# A nanobody against the Sorting nexin-41 PX domain

The target was the PX domain of Sorting nexin-41 from Saccharomyces cerevisiae. The site combined a largely hydrophobic helical surface with neighboring strands and a loop, and the binder was a 117-residue nanobody (VHH). All structures and binding effects described here were predicted by computation, and none was measured.

Target sequence: VSLSMSTTATISKFTPHDMNGTQQIQIIDAGDFKDPWGKHAIGYVILYENNKIIRRYSEFHSLRQSLTRLLPTIIIPPIPSKHSLLKYIWSPINAANDSKIISTRKKMLNSFLSNCLNIQEISNDIVFQKFLNPEFNW

Starting nanobody: QLQLVESGGGLVQAGGSMRLSCAASGSIFKHSDGWHRQAPGKQRELVAAILDDVTIYDDSVKGRFTISRDNTKNTVYLQMNSLKVEDTAVYYCARAVIGPSRLTYYWGQGTQVTVSS

Computed backbone of the complex, before any changes:
């Protein structure tokens, strides 16, 4: 069941700059989370404007689908697929060396969010703002 | 500590079928499972892997091998059909546990599959 907001989020709640004069967003962690139905999933901890927001890959996928539908003339940045993740996990380097993973998915999802923030039509879109709102149940 | 135990290997004639099983104990975290094999004198290679409902296969086994998982038994399977002599190898199951900051790989002890002509 999707949540809806009764009012539009205000842009005045966005911090316009970090210490280098650009808005920053970072996925600072990934961890095991249980959804409300008890199923385990990996959640990504997003740091944005001094808030921590936890979102799962399926929620990123849902966001990208919504943005594609709502903004059909905008090229929405990509997110990684499950197939590409599966290939990465079992690449010869990772499997043979007990590699500590830099989470390629984490890195690509971080790039997705950063690129979205740099596209005004996306960053101003209410669905994107809800995704980054810690008080909004996505 | 997660442990992986393979079973089901042995001797089979070319053209035959065999099913390998890998029982996992522990961990309910998000994970991916895979089967690897190592033939004499060769490097270990990925045969098949699964993450949720998505699978990948080495080209040499596509159409002949099927990876599957039974979550209620915490067990992963490799169904091998139309076996060839070149499929002779030690087969290892592996699990990549997707943890908070990294992947952790666990490997089974391996099970010998020998395909005779």
């Amino acid at each position: 069941v999707s949540l809806s907001m009764s009012t539009t989020a205000t842009i005045s709640k966005f911090t316009p700059h970090d210490m280098n004069g650009t808005q920053q967003i970072q996925i600072i962690d990934a961890g095991d989370f249980k959804d409300p139905w008890g199923k385990h999933a990996i959640g990504y901890v997003i740091l944005y404007e001094n808030n921590k927001i936890i979102r799962r890959y399926s929620e990123f996928h849902s966001l990208r689908q919504s943005l594609t539908r709502l903004l059909p003339t905008i090229i929405i940045p990509p997110i990684p697929s499950k197939h590409s993740l599966l290939k990465y996990i079992w690449s010869p380097i990772n499997a043979a060396n007990d590699s500590k993973i830099i989470s390629t998915r984490k890195k690509m999802l971080n790039s997705f969010l950063s690129n979205c923030l740099n596209i005004q039509e996306i960053s101003n879109d209410i669905v994107f703002q809800k995704f980054l709102n810690p008080e909004f149940n996505w | 500590q997660l442990q992986l135990v393979e079973s089901g290997g042995g001797l089979v004639q070319a053209g035959g079928s065999m099913r390998l099983s890998c029982a996992a104990s522990g961990s309910i975290f998000k994970h991916s499972d895979g089967w690897h094999r190592q033939a004499p004198g060769k490097q270990r290679e990925l045969v098949a892997a699964i993450l949720d409902d998505v699978t990948i296969y080495d080209d040499s086994v596509k159409g002949r091998f099927t990876i599957s998982r039974d979550n209620t038994k915490n067990t992963v399977y490799l169904q091998m059909n139309s076996l060839k002599v070149e499929d002779t190898a030690v087969y290892y199951c592996a699990r990549a546990v997707i943890g908070p900051s990294r992947l952790t790989y666990y490997w089974g002890q391996g099970t010998q599959v020998t395909v005779s002509s």

Residues are numbered sequentially along each chain, not by an antibody scheme. Each variant was made from the best design so far, called the parent sequence, and compared with it.

In the starting model, the binder's Ser32, His36, Leu46, Ala49, Ala94, Ala96 and Tyr105 surrounded target Trp90. CDR2 lay along the target helix from Lys82 to Lys87, while CDR1 and CDR3 reached the strands.

## CDR3 beside target Trp90

The R95I+A96F+Y105Q variant was predicted to associate less readily than the parent sequence and was dropped. In the parent, binder Arg95 grazed target Trp90 and binder Ala96 rested against it. Binder Tyr105 hydrogen-bonded to the backbone of target Ile89 and covered Trp90 and the adjoining loop. The variant could not be placed reliably. A phenylalanine may have crowded the tryptophan, but none of these swaps was tested alone.

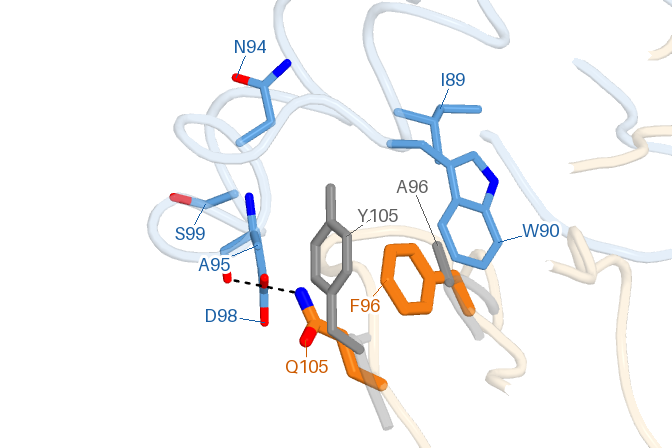
Y105Q and A96F near target Ile89, Trp90 and Asn94, with old side chains in gray, new ones in orange and target residues in blue. In every panel, a dashed line is a polar contact in that particular model; the text goes by what most predictions agree on, which may be fewer bonds.

## CDR1 and CDR3 along the strands and helices

P100A seemed neutral for predicted binding and was not kept. In CDR3, Pro100 had lain against target Gly31, whereas the alanine met target Ala30 and made a backbone hydrogen bond to target Ser103. Binder Ile98 also moved from target Ile42 to Ile89, suggesting that the loop had traded one set of contacts for an equivalent one.

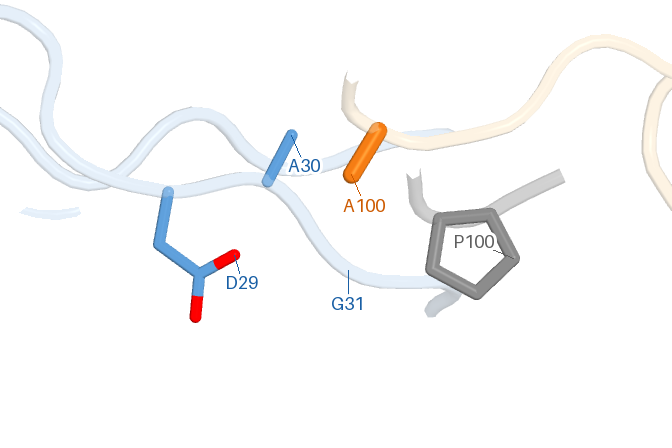
P100A beside target Asp29, Ala30 and Gly31.

With F29Y, the computed affinity stayed about where it was, and the parent sequence was retained. Either ring at this CDR1 position leaned on target Asp32, which binder Pro100 now also touched. The added hydroxyl found no hydrogen-bond partner on the target, which may explain the lack of effect.

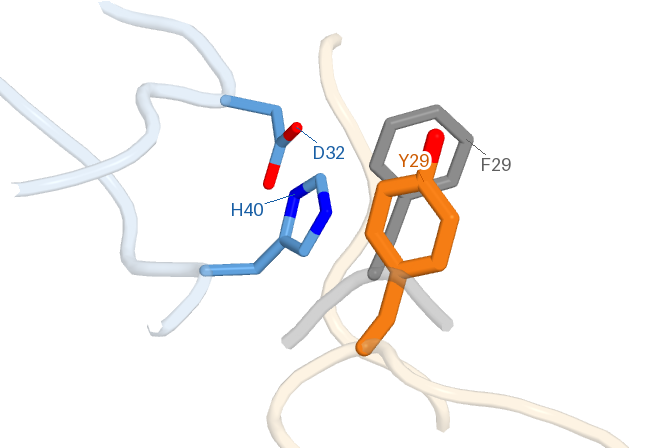
F29Y with target Asp32 and His40.

Predicted binding after R102V was essentially unchanged, and the swap was set aside. Both side chains at this CDR3 position only brushed target Ile101. The flanking binder residues gained backbone hydrogen bonds to target Ile101 and Ser103, perhaps offset by packing lost at binder Phe29, Ser32 and Val54.

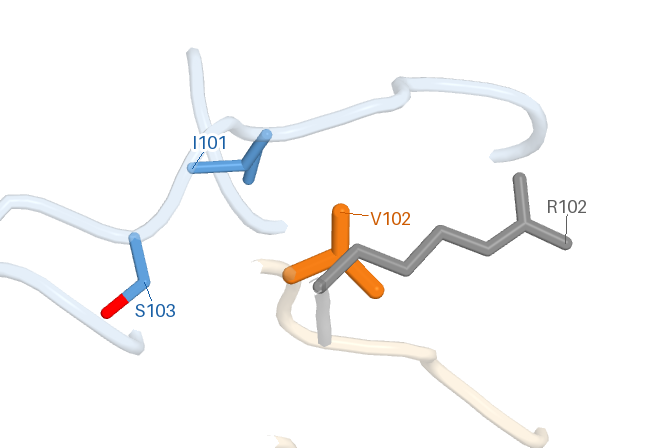
R102V near target Ile101 and Ser103.

The I28N+G99T+Y105H combination slightly enhanced predicted affinity and became the parent sequence. In CDR1, Asn28 made less contact with target His40 than isoleucine had. In CDR3, Thr99 only skimmed target Ile42 and Ile102. Binder His105 kept the hydrogen bond to the target Ile89 backbone and the contact with Trp90, but gave up the tyrosine's wider packing. Histidine, like tyrosine, offers a flat ring and a hydrogen-bond donor, which may be why it was tolerated. The contacts did not explain the gain itself.

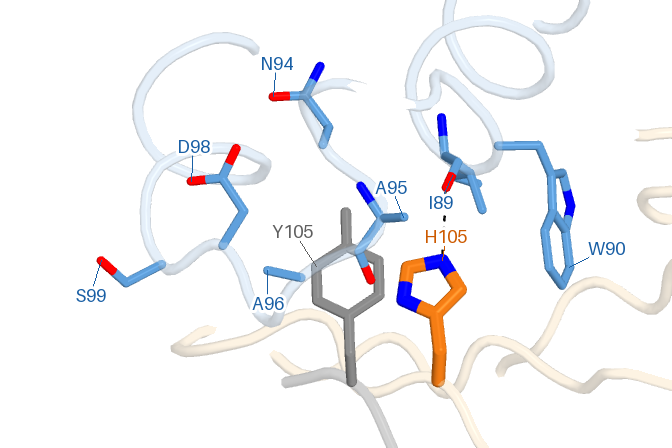
Y105H beside target Ile89, Trp90 and the loop around Asn94.

The modelled interface after P100A+S101R was far more stable, and both CDR3 swaps were carried forward. Binder Pro100 had touched target Ala30, Gly31, Asp32 and Ile42. The alanine kept Gly31 and formed a backbone hydrogen bond to Asp32. Binder Arg101, like the serine before it, hardly reached target Ser99, while binder Asn28 gained a backbone hydrogen bond with target His40.

Replacing proline frees a backbone NH and relaxes the loop, which plausibly suited the strand. However, P100A alone had been neutral in the earlier parent, so the gain may have depended on Arg101 or on the swaps already adopted.

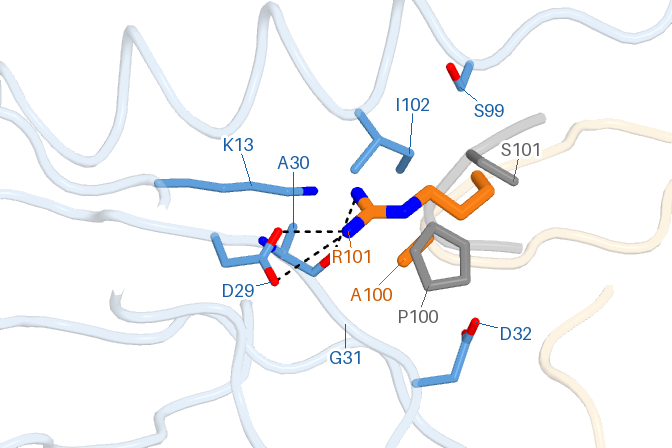
P100A and S101R with target Gly31, Asp32, Ser99 and Ile102.

## CDR2 and its neighbors on the helical surface

The G34M+A49W+L51F variant was predicted to associate far less readily and was discarded. In the parent, Gly34 of CDR1 lay at the edge of target Trp90. In CDR2, Ala49 fitted against target Leu86 and Trp90, and Leu51 against Leu85 and Leu86. With all three enlarged, no dependable binding geometry emerged. The likeliest reading was that the added bulk overfilled a close-fitting surface.

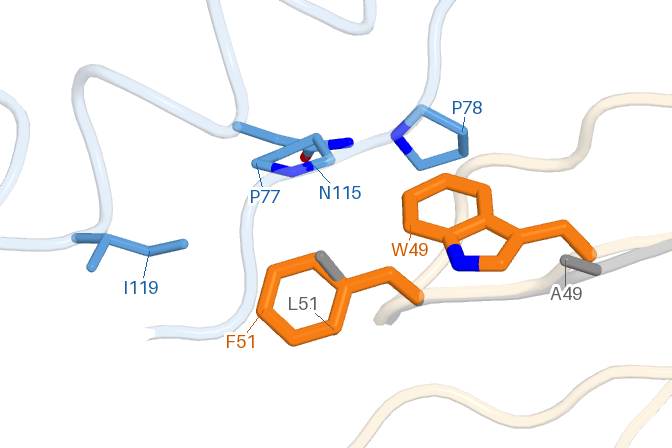
L51F and A49W, with the old binder overlaid on the new pose, near target Pro77, Pro78, Asn115 and Ile119.

A49V looked binding-neutral in the prediction and was not adopted. Valine touched the same target residues as alanine, Leu86 and Trp90, so there appeared to be room for modest growth. CDR3 gained backbone hydrogen bonds to target Ser99, but binder Leu46 lost contact with target Trp90 and binder Asp53 lost a salt bridge to target Lys82.

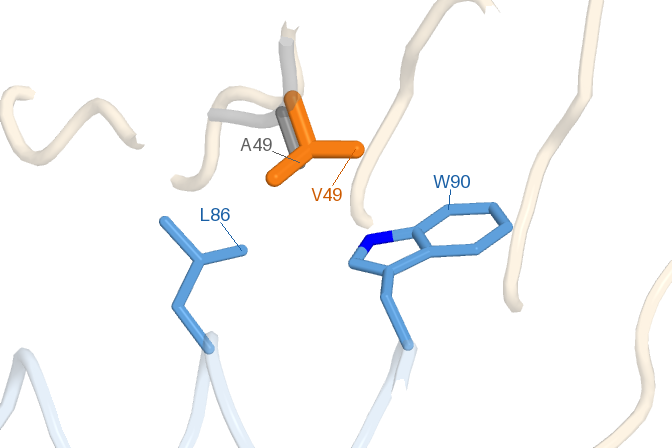
A49V against target Leu86 and Trp90.

## The rim of the site

With S27Y+N28L+L103K, predicted affinity held roughly level, and the parent sequence stood. In CDR1, Ser27 had only grazed target Lys39, and the tyrosine hydrogen-bonded to target Lys34. Leu28 lost the backbone bond that asparagine had made with target His40. In CDR3, Lys103 kept the leucine's contact with target Ile89 and added a salt bridge to target Asp98 and hydrogen bonds to that loop's backbone. These extra polar contacts brought no net benefit, possibly because polar groups must shed water to form them.

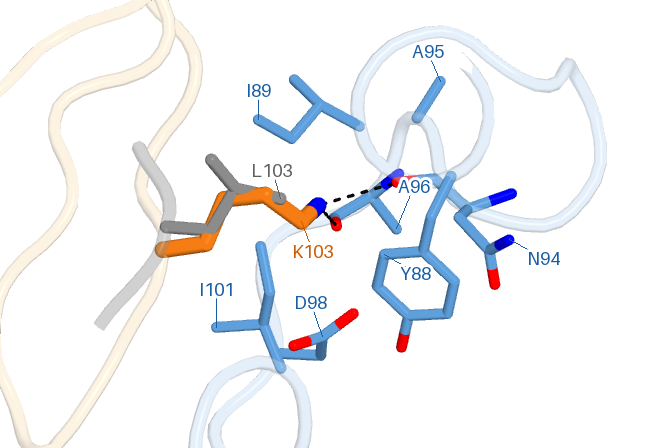
L103K among target Ile89, Asn94, Ala96, Asp98 and Ile101.

Computed binding after T55V appeared unchanged, so threonine stayed. Both residues at this CDR2 position were only marginally in reach of target His83 and Leu86, and exchanging a hydroxyl for a methyl presumably buried little. Elsewhere, binder Arg102 shifted from target Asn97 to Asp98.

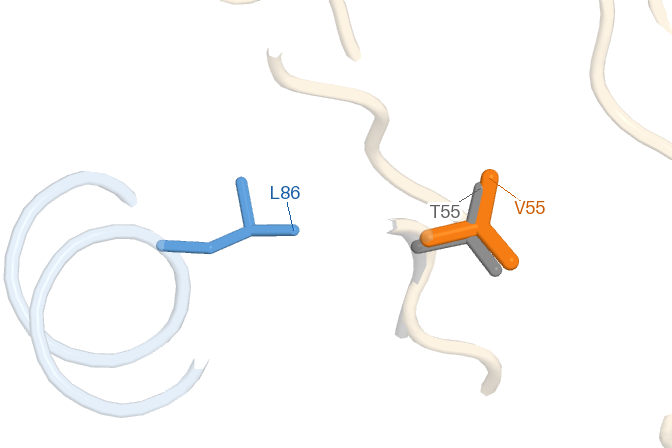
T55V near target Leu86.

## CDR1 and CDR3 around target Ile42 and Trp90

The F29G+T99S+A100V combination probably reduced predicted affinity and was not kept. Binder Phe29 had rested on target His40, a contact that glycine largely gave up, and the backbone bond from binder Asn28 to His40 disappeared too. Binder Ser99 remained as peripheral as threonine. Binder Val100 kept the bond to target Asp32 and added packing on Ala30, Ile42 and Ile102. Losing the ring and loosening CDR1 may have outweighed those additions.

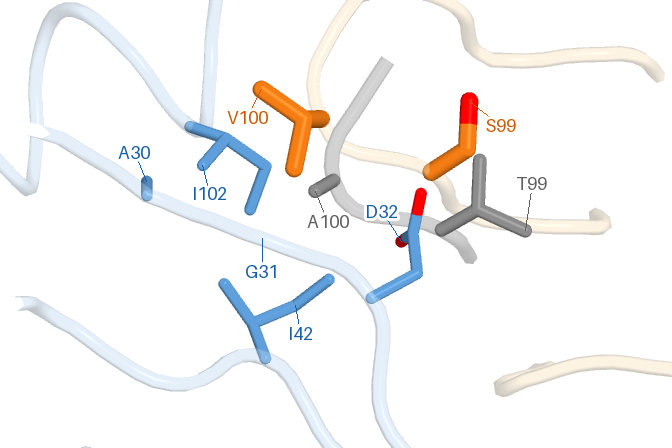
A100V and T99S with target Ala30, Gly31, Asp32, Ile42 and Ile102.

The interface after S32I+A100E was predicted to be far less stable, and the variant was rejected. Binder Ser32 had nestled against target Ile89 and Trp90, hydrogen-bonding to the latter, while binder Ala100 had bonded to target Asp32. The new complex had no trustworthy arrangement. Isoleucine would remove a hydroxyl and add bulk beside the tryptophan, and glutamate would bring negative charge near the aspartate. Either could have been responsible.

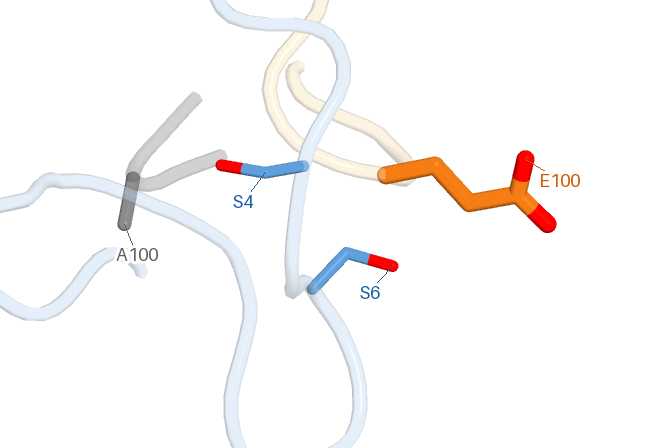
A100E, with the old binder overlaid on the new pose, near target Ser4 and Ser6.

The F29H+K30I+H105Y variant was expected to associate about as readily as the parent sequence, which stayed in place. Binder His29 lay on target His40 as phenylalanine had. Binder Lys30 had scarcely met His40, whereas isoleucine settled on target Ile42. Binder Tyr105 kept the bond to the target Ile89 backbone, widened its packing and added a hydrogen bond to target Asn94. Meanwhile, binder Asn28 exchanged its backbone bond with target His40 for contacts with Gly38 and Lys39.

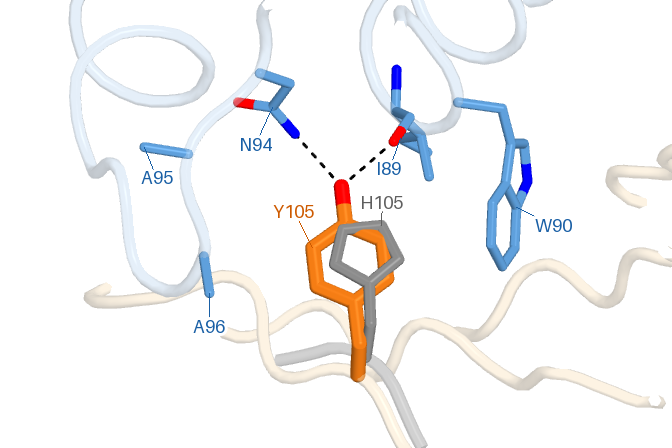
H105Y beside target Ile89, Trp90, Asn94 and Ala96.

K30I on its own helped predicted binding and was carried forward. The lysine's glancing contact with target His40 again gave way to packing on Ile42, and binder Asp52 gained a salt bridge to target Lys82. A branched hydrocarbon side chain plausibly suited that nonpolar spot better than a charged one. Both contacts had also appeared in the preceding variant, so its other swaps may have cancelled the benefit.

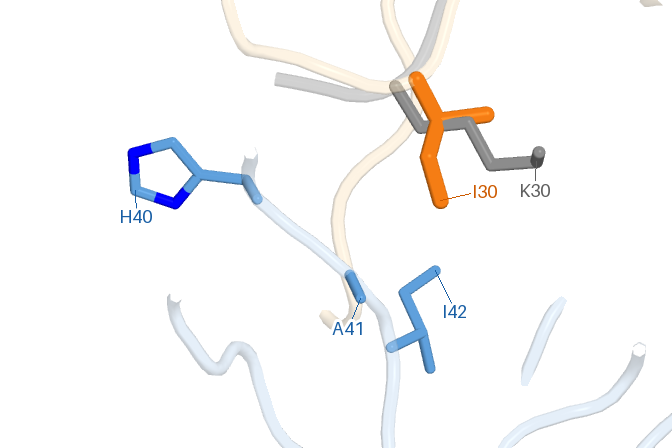
K30I with target His40, Ala41 and Ile42.

## The interface as a whole

The best design was I28N+K30I+G99T+P100A+S101R+Y105H. It was predicted to bind far better than the starting nanobody, with moderate confidence in the modelled interface.

Final nanobody: QLQLVESGGGLVQAGGSMRLSCAASGSNFIHSDGWHRQAPGKQRELVAAILDDVTIYDDSVKGRFTISRDNTKNTVYLQMNSLKVEDTAVYYCARAVITARRLTHYWGQGTQVTVSS

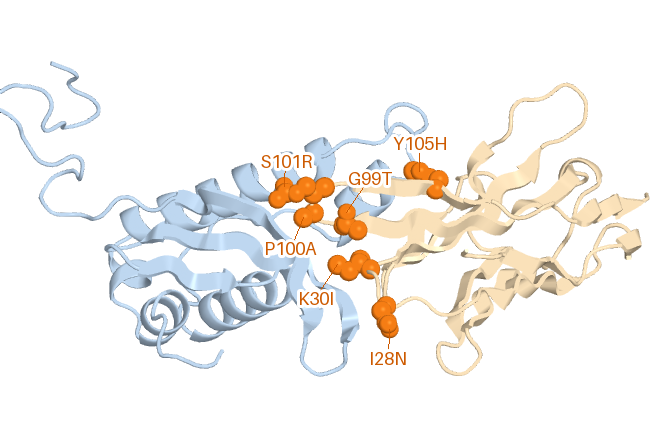
The whole final complex, with the target in pale blue, the binder in pale orange and side chains that differ from the start as orange spheres.

The predictions favored a close fit around target Trp90. On the binder, that meant small side chains at Ser32, Gly34, Ala49 and Ala96, framework support from His36 and Leu46, and a hydrogen-bonding ring, histidine or tyrosine, at position 105. Binder Leu51, Val54, Ile56, Ile98 and Leu103 gave the helical surface a hydrophobic cover, and Asp52 paired with target Lys82.

At the strands, the predictions favored a ring at binder position 29 against target His40 and isoleucine at position 30 against target Ile42. They also favored binder Ala100, adopted together with Arg101, with its backbone bonded to target Asp32. Extra polar contacts at the rim earned no net gain. The changes to avoid, all inferred from combined swaps, were bulky side chains around target Trp90, glycine at binder position 29 and an acidic residue facing target Asp32.